The surface this binder covers on its target, a DsbA family protein, is a patchwork of helices and loops where acidic side chains lie among isoleucines, with a lysine-bearing loop to one side. The binder is a 64-residue minibinder that meets it with two helices.

The target sequence: MNDSSSARPAAVLDVWCELECADCRTALDDLRALRARYGDRLELRLRHFPLEKHKHAFAAAQAAEEAAEQGQAWPYIEAVLGRVEDLNRKGEPFLIEAARELGLDAEEFDTALIDGRHILIVDADQAEGKAIGVTGTPTYVIDGELLDGSKSQEGLRERIEEIADRLLAEQEA

The starting binder: GVPPGLSDDEEHAWLARRRELFRAFNIEHEAVRAAFKANGLDNAAGQQALDDMRKDFIAFMRTL

The predicted pose of the binder on its target:
Amino acid sequence: MNDSSSARPAAVLDVWCELECADCRTALDDLRALRARYGDRLELRLRHFPLEKHKHAFAAAQAAEEAAEQGQAWPYIEAVLGRVEDLNRKGEPFLIEAARELGLDAEEFDTALIDGRHILIVDADQAEGKAIGVTGTPTYVIDGELLDGSKSQEGLRERIEEIADRLLAEQEA
Amino acid sequence: GVPPGLSDDEEHAWLARRRELFRAFNIEHEAVRAAFKANGLDNAAGQQALDDMRKDFIAFMRTL
């Protein structure tokens, strides 16, 4: 039975977020610290949860998927969240501008936002988030524990580290 | 692209309408994929037909 089991990361952190959310921008520091501490032993997965009140959140989720297709998911996510006010004010033109600034294929980004090629992935993430109890962003899930950062992010990184450390210790035992 | 000259509320509604059209298409496209799989058409010909459906829908959306 030699399948993919030997290549799996020791722990997975799902982060339910969207790129027009200022609280998700605040979370970037914690996500960077978690990546630095755990490296490949903790897989951080961005899970889309565009909030209905944010006019451009859905398009930004599609853009993040296009950036992933072009191999630059996290640099793109950080670039857009770092300028969330520009996304709010400019909309889809800003999403294309951010791609161009990173050297991505901006014409393909424009096409991807028009043709809806990533809508199914975004819809599936949003539906799953609703089904497991996500109601705001950012919301973290690790080892089945849901940690809602949409109200306060205080203490959540430490809780994530406690869970990750336990999971990694169990796998080494 | 988004039509020029829309107010913020009009742009929001336009983007929501575009999203709903693509959502409806994706539901149908996935239903066809499942039907193809159930009938032994999860092969290159079936994938080409699914790709053609998406291409045709995108071409239609670009006329709007």

Every structure here is predicted, and every binding outcome is inferred from those models rather than measured. Mutations are always in the binder, and each candidate is built on and compared with the running best, initially the starting design.

Could valine 2 to lysine, histidine 12 to asparagine, phenylalanine 22 to tyrosine and arginine 62 to isoleucine cost the binder some grip? Val2 has no steady partner, while His12 rests on target Lys55, Phe22 covers target Ile114, Asp115, Gly116 and Ile119, and Arg62 grazes target Thr111 and Ile114. Yes, the predicted grip loosens. No reliable bound structure emerges, so contacts cannot tell us why.

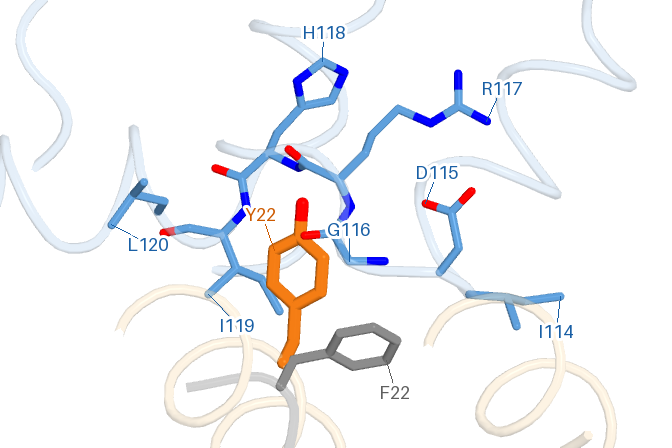
Phenylalanine 22 to tyrosine, overlaid on the earlier pose near target Ile114 through Leu120, with the old side chain gray, the new one orange and target residues blue. These views use one predicted model apiece and draw its polar contacts as dashes; a bond that most other predictions lack is treated as absent in the text.

Would arginine 18 to phenylalanine be a gain or a loss? The arginine forms a salt bridge with target Glu92. A predicted loss. The candidate's placement is uncertain, but this lone mutation suggests that the charge pair matters.

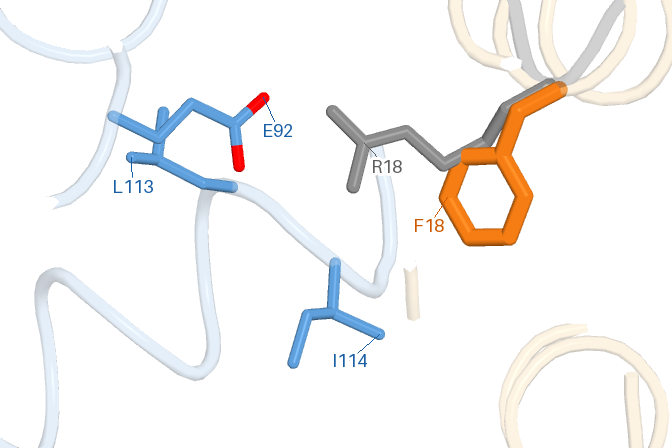
Arginine 18 to phenylalanine, overlaid near target Glu92, Leu113 and Ile114.

Can I order leucine 15 to aspartate with isoleucine 58 to tyrosine without worrying about binding? Leu15 brushes target Lys55, His56 and Glu92, and Ile58 leans on target Asp115. No, binding is expected to drop. The pose is unresolved, though the new aspartate might repel target Glu92.

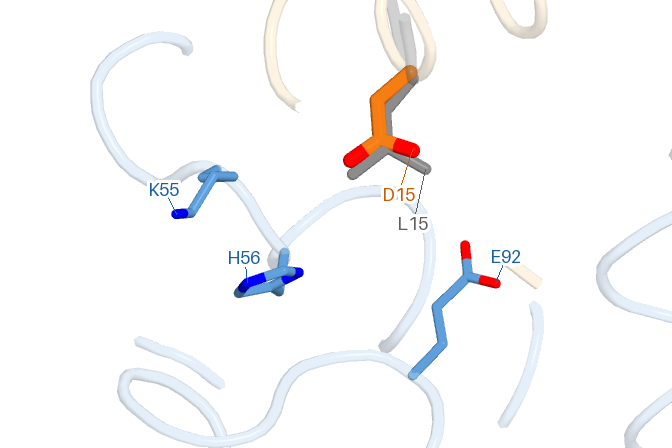
Leucine 15 to aspartate, overlaid near target Lys55, His56 and Glu92.

Which describes a candidate with histidine 12 to proline, arginine 18 to leucine, glutamate 30 to proline and arginine 54 to methionine: a stronger binder or a weaker one? His12 and Arg18 engage target Lys55 and Glu92, Glu30 has no steady contact, and Arg54 skims target Asp115. A weaker one, by prediction, with no dependable pose. Prolines may disrupt the first helix, and leucine cannot form a salt bridge.

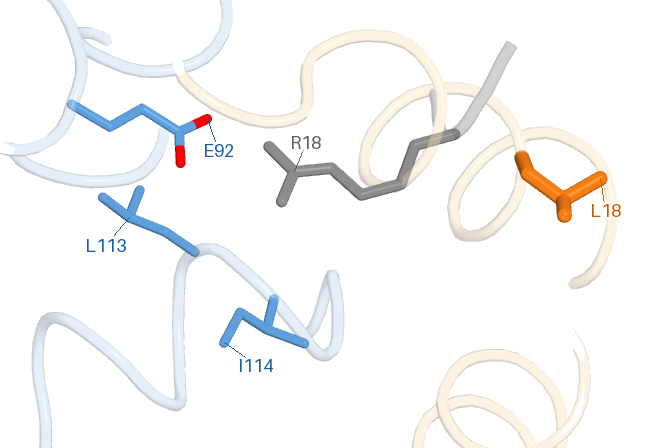
Arginine 18 to leucine, overlaid near target Glu92, Leu113 and Ile114.

Stronger or weaker: which fits aspartate 8 to glutamate, arginine 23 to lysine, asparagine 26 to threonine and arginine 62 to asparagine? Asp8 and Arg23 pair with target Lys55 and Asp123. Asn26 lightly touches target Gly116, Ile119 and Leu120, as Arg62 does Thr111 and Ile114. Weaker, the prediction says. The docking is uncertain, but keeping the charges at binder positions 8 and 23 does not protect this combination.

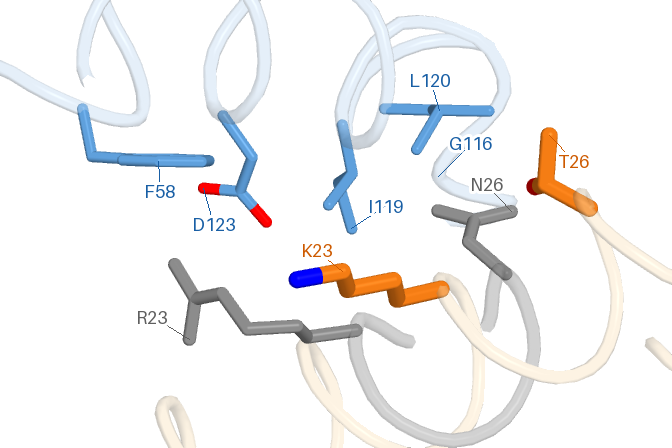
Arginine 23 to lysine and asparagine 26 to threonine, near target Ile119, Leu120 and Asp123.

What does arginine 19 to lysine do to the interaction? The arginine lies against target Phe58. It loosens the modelled interaction and leaves the placement in doubt. Arginine's flat guanidinium group may suit an aromatic ring better than lysine's amine does.

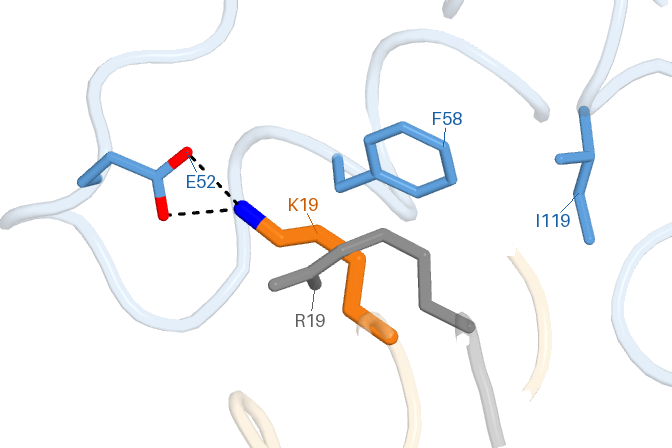
Arginine 19 to lysine, near target Glu52, Phe58 and Ile119.

Could valine 2 to phenylalanine, aspartate 8 to glycine, glutamate 11 to arginine and leucine 15 to isoleucine weaken the hold? Val2 makes no lasting contact, but both acids form salt bridges with target Lys55, which Leu15 grazes. Yes, the predicted hold slackens. No clear pose results, plausibly because the lysine loses both acidic partners.

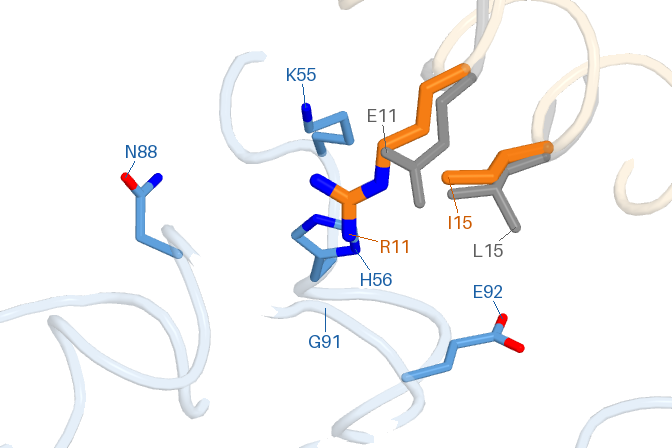
Leucine 15 to isoleucine and glutamate 11 to arginine, overlaid near target Lys55, His56 and Glu92.

Would aspartate 8 to glutamine, arginine 18 to leucine, asparagine 26 to leucine and isoleucine 58 to aspartate be a gain or a loss? Asp8 and Arg18 bridge to target Lys55 and Glu92, Asn26 brushes the patch around target Ile119, and Ile58 meets target Asp115. A computed loss, without a trustworthy pose. Removing two salt bridges and setting acid beside acid could each contribute.

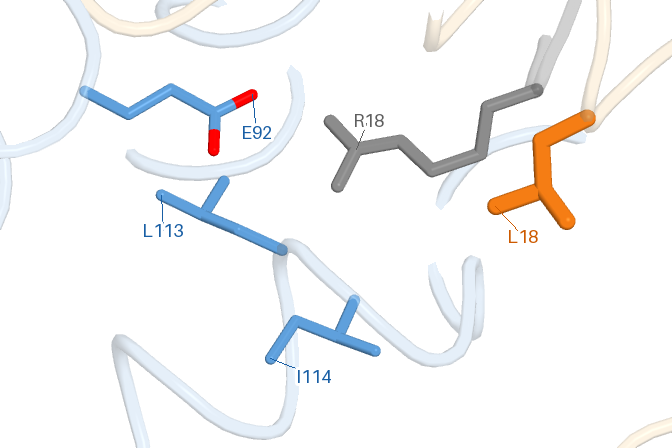
Arginine 18 to leucine, superimposed beside target Glu92, Leu113 and Ile114.

Can I safely order aspartate 8 to glutamine, glutamate 11 to lysine, histidine 12 to lysine and arginine 62 to tyrosine? The first three positions contact target Lys55, while Arg62 skims target Thr111 and Ile114. No, predicted binding falls. The arrangement is unresolved, but the added lysines would probably repel the target's own.

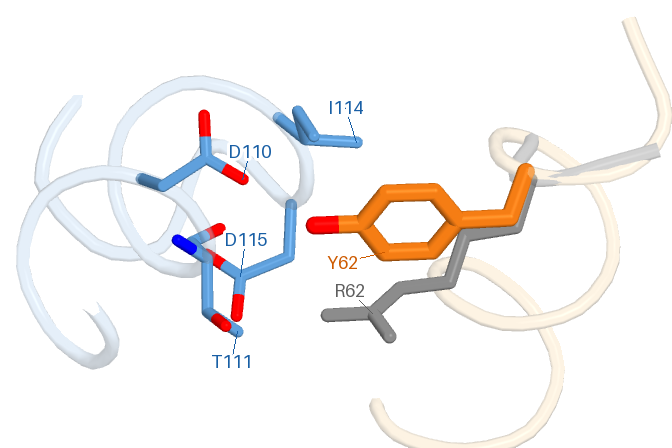
Arginine 62 to tyrosine, overlaid near target Asp110, Thr111 and Ile114.

Do histidine 12 to lysine and arginine 23 to lysine make a stronger binder or a weaker one? His12 sits against target Lys55, and Arg23 pairs with target Asp123. A weaker one in the model, which cannot place it reliably. Charge repulsion at the first site or shorter reach at the second might be responsible.

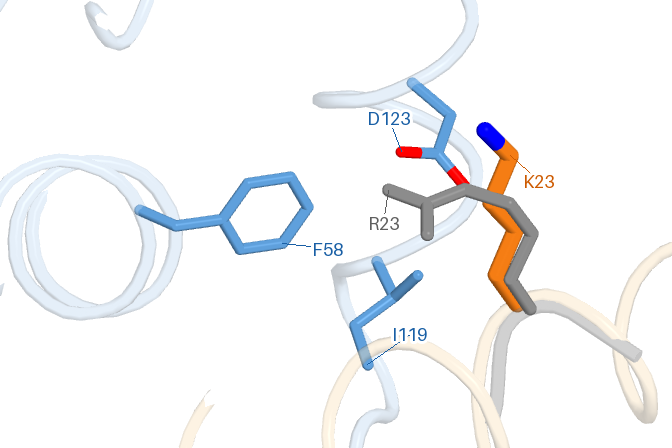
Arginine 23 to lysine, overlaid near target Phe58, Ile119 and Asp123.

Is binding stronger or weaker with glutamate 11 to arginine, arginine 23 to glutamate, isoleucine 58 to leucine and arginine 62 to lysine? On the target, the original residues respectively pair with Lys55, pair with Asp123, rest on Asp115 and graze Thr111 and Ile114. Weaker, as computed, with no settled pose. The charge reversals probably turn two attractions into repulsions.

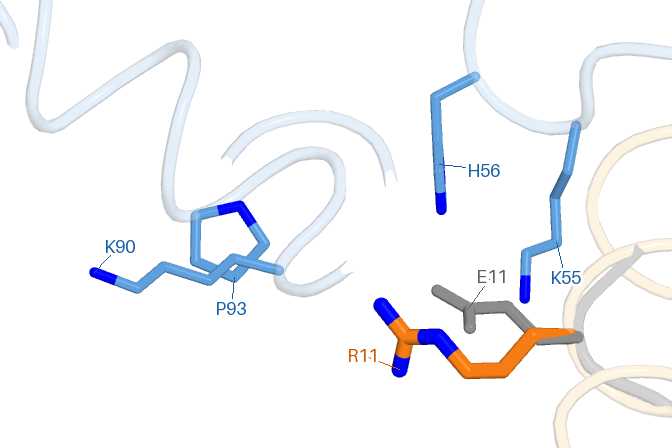
Glutamate 11 to arginine, overlaid near target Lys55, His56 and Lys90.

What happens with phenylalanine 22 to isoleucine, isoleucine 27 to phenylalanine, glutamate 30 to lysine and methionine 61 to phenylalanine? Only Phe22 has steady contacts, with target Ile114, Asp115, Gly116 and Ile119. The predicted interaction tightens, and this becomes the running best.

Ile22 keeps only target Gly116 and Ile119, while Phe61 now covers target Ile114. Lys30 just reaches target Leu120, and Phe27 finds no steady partner. Elsewhere, binder His12 meets target Lys53, and binder Asn26 touches target Ile119 and hydrogen-bonds to the backbone of Asp115. The smaller residue at 22 may let the helix settle differently, but no mutation can take sole credit.

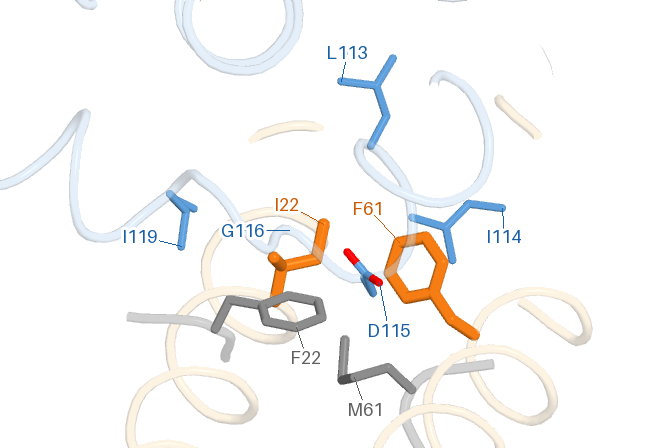
Phenylalanine 22 to isoleucine and methionine 61 to phenylalanine, near target Ile114, Gly116 and Ile119.

Could aspartate 8 to glutamate, arginine 19 to isoleucine, arginine 54 to histidine and arginine 62 to tyrosine cost some grip? Asp8 pairs with target Lys55, Arg19 lies on target Phe58 and Ile119, and Arg54 and Arg62 now bridge to target Asp115 and Asp110. Yes, the predicted grip loosens sharply. No credible pose remains, perhaps because three arginines are withdrawn from a largely acidic surface.

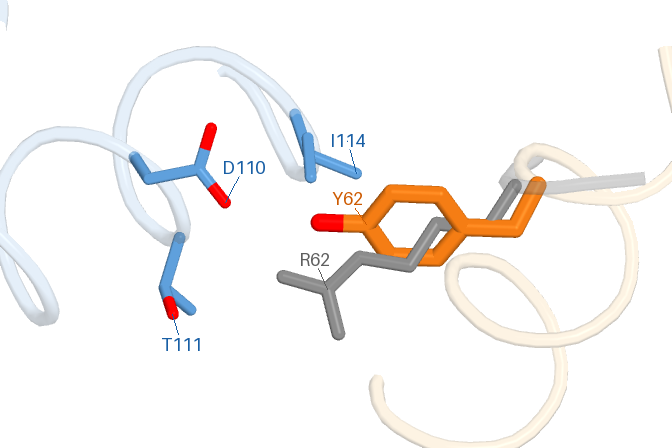
Arginine 62 to tyrosine, overlaid near target Asp110, Thr111 and Ile114.

Would glutamate 11 to arginine, arginine 18 to alanine, phenylalanine 25 to tyrosine and asparagine 26 to phenylalanine be a gain or a loss? Glu11 and Arg18 pair with target Lys55 and Glu92, Phe25 grazes target Asp115, and Asn26 hydrogen-bonds to the target backbone at Asp115 and Gly116. A large predicted loss. The new contacts are unknown, but these replacements are unlikely to preserve those polar links.

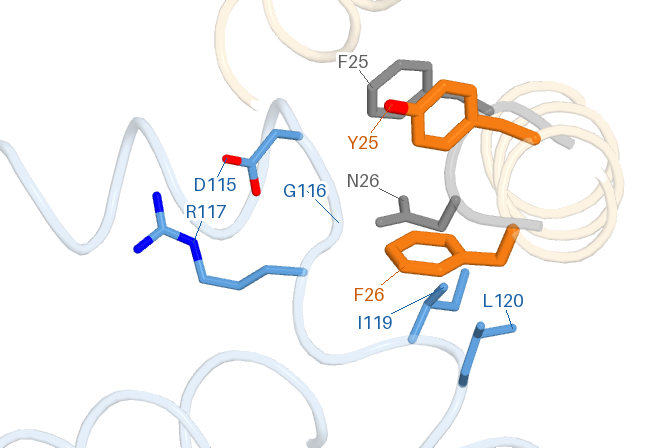
Asparagine 26 to phenylalanine and phenylalanine 25 to tyrosine, overlaid near target Asp115, Gly116 and Leu120.

Can I order isoleucine 22 to histidine without fear of losing binding? The isoleucine rests on target Gly116 and Ile119. Yes, binding is predicted to improve greatly, making this the running best.

His22 fits against target Ile114, Asp115, Gly116 and Ile119 and hydrogen-bonds to the backbone of Ile114. Binder Ile58 gains target Thr111, while binder Asn26 loses its packing against target Ile119. Histidine seems to combine the original phenylalanine's broad coverage with a hydrogen bond that neither phenylalanine nor isoleucine can offer. Tyrosine, tried only alongside other mutations, holds its polar group much farther out.

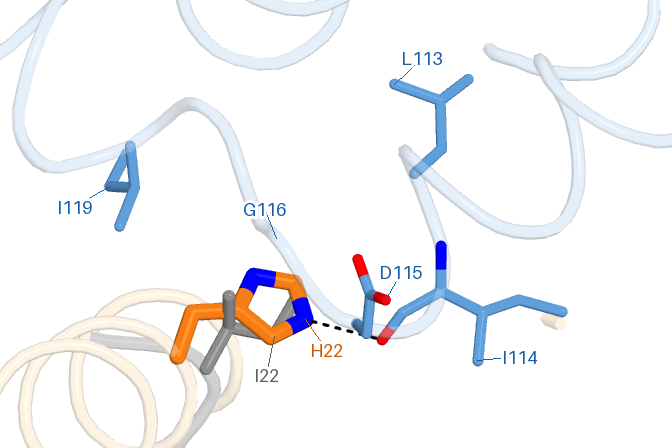
Isoleucine 22 to histidine, near target Ile114, Asp115, Gly116 and Ile119.

Which describes isoleucine 58 to arginine with phenylalanine 61 to methionine: a stronger binder or a weaker one? Ile58 contacts target Thr111, Ile114 and Asp115, and Phe61 shares Ile114. A stronger binder, by prediction, and both mutations carry forward.

Arg58 keeps that packing and adds a salt bridge to target Asp115, while the restored Met61 only brushes target Ile114. Binder Arg54 also comes to rest against target Arg117. The new charge pair plausibly outweighs Arg58's closeness to that positive target residue, though neither mutation is tested alone.

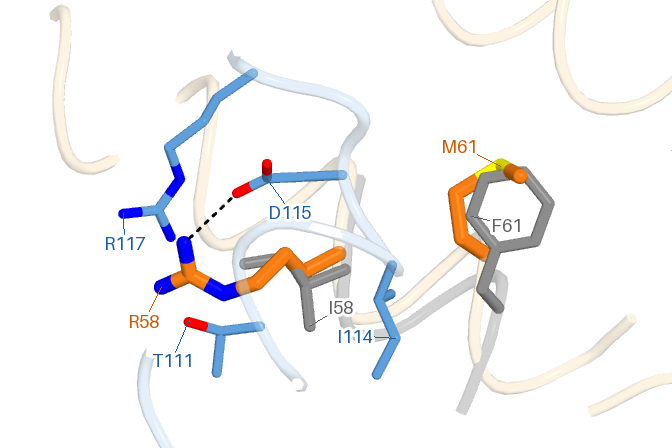
Isoleucine 58 to arginine and phenylalanine 61 to methionine, near target Thr111, Ile114, Asp115 and Arg117.

Stronger or weaker: which fits phenylalanine 57 to glycine? The ring lies against target Asp115. Weaker, in the model. Gly57 makes no steady contact, binder His22 loses its packing against target Ile114, and binder Arg54 loses both its bridge to target Asp115 and its packing against Arg117. The ring may brace its neighbours, and glycine may also destabilize the helix.

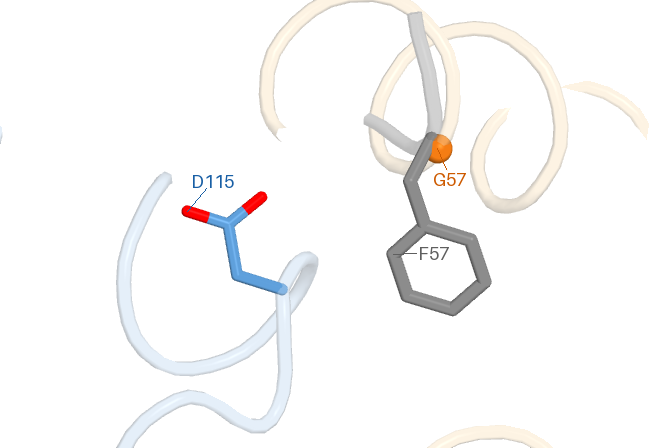
Phenylalanine 57 to glycine, near target Asp115.

What do glutamate 11 to alanine, histidine 12 to tyrosine, leucine 15 to glutamine and arginine 18 to glutamate do to the interaction? The first three press against target Lys55, His12 also touches target Lys53 and hydrogen-bonds to the backbone of Glu52, and Arg18 pairs with target Glu92. They loosen the predicted interaction severely. The pose is uncertain, but losing Glu11's salt bridge and facing target Glu92 with another acid are likely causes.

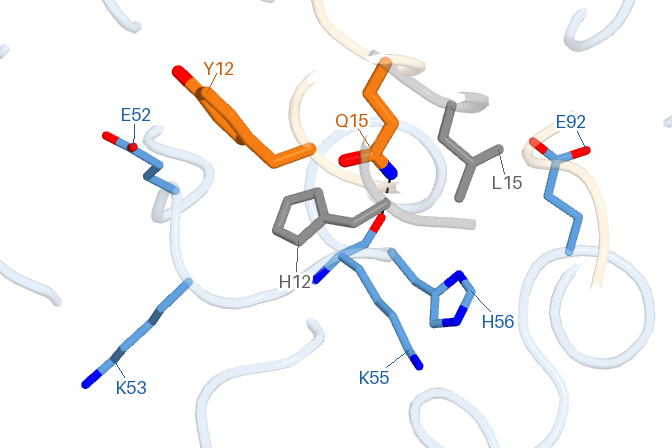
Histidine 12 to tyrosine and leucine 15 to glutamine, overlaid near target Glu52, Lys53 and Lys55.

The best design overall carries four net mutations: phenylalanine 22 to histidine, isoleucine 27 to phenylalanine, glutamate 30 to lysine and isoleucine 58 to arginine. It is predicted to bind far better than the start, with a confidently modelled interface.

Its sequence: GVPPGLSDDEEHAWLARRRELHRAFNFEHKAVRAAFKANGLDNAAGQQALDDMRKDFRAFMRTL

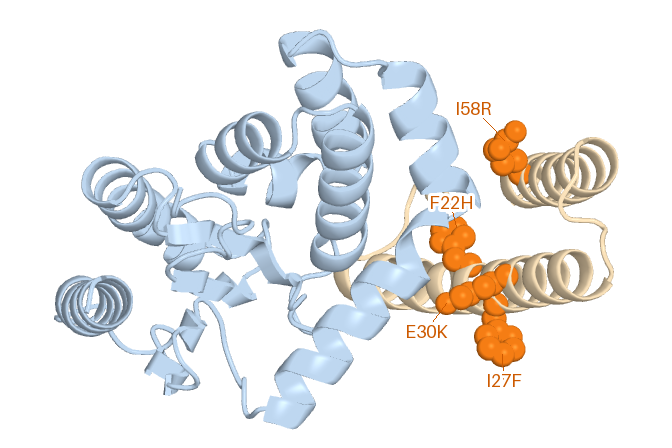
The whole final complex, with the target pale blue, the binder pale orange and side chains that differ from the start as orange spheres.

So what does this target want? At the centre, the predictions favor side chains that both pack and hydrogen-bond to the target backbone from Ile114 to Gly116. Binder His22 has the clearest evidence, and Asn26 plays a similar role. From the second helix, they favor Arg54 and Arg58 around target Asp115, a bulky Phe57 beside them, and Arg62 facing target Asp110.

Along the first helix, they favor acids at 8 and 11, with His12 and Leu15, around target Lys55, and arginines at 18, 19 and 23 for target Glu92, Phe58 and Asp123. They argue against giving up the charge at 18, swapping Arg19 for lysine or stripping the ring from 57. Reversed charge pairs, positive residues beside target Lys55 and prolines within a helix also look unfavorable, though that evidence comes only from combined mutations.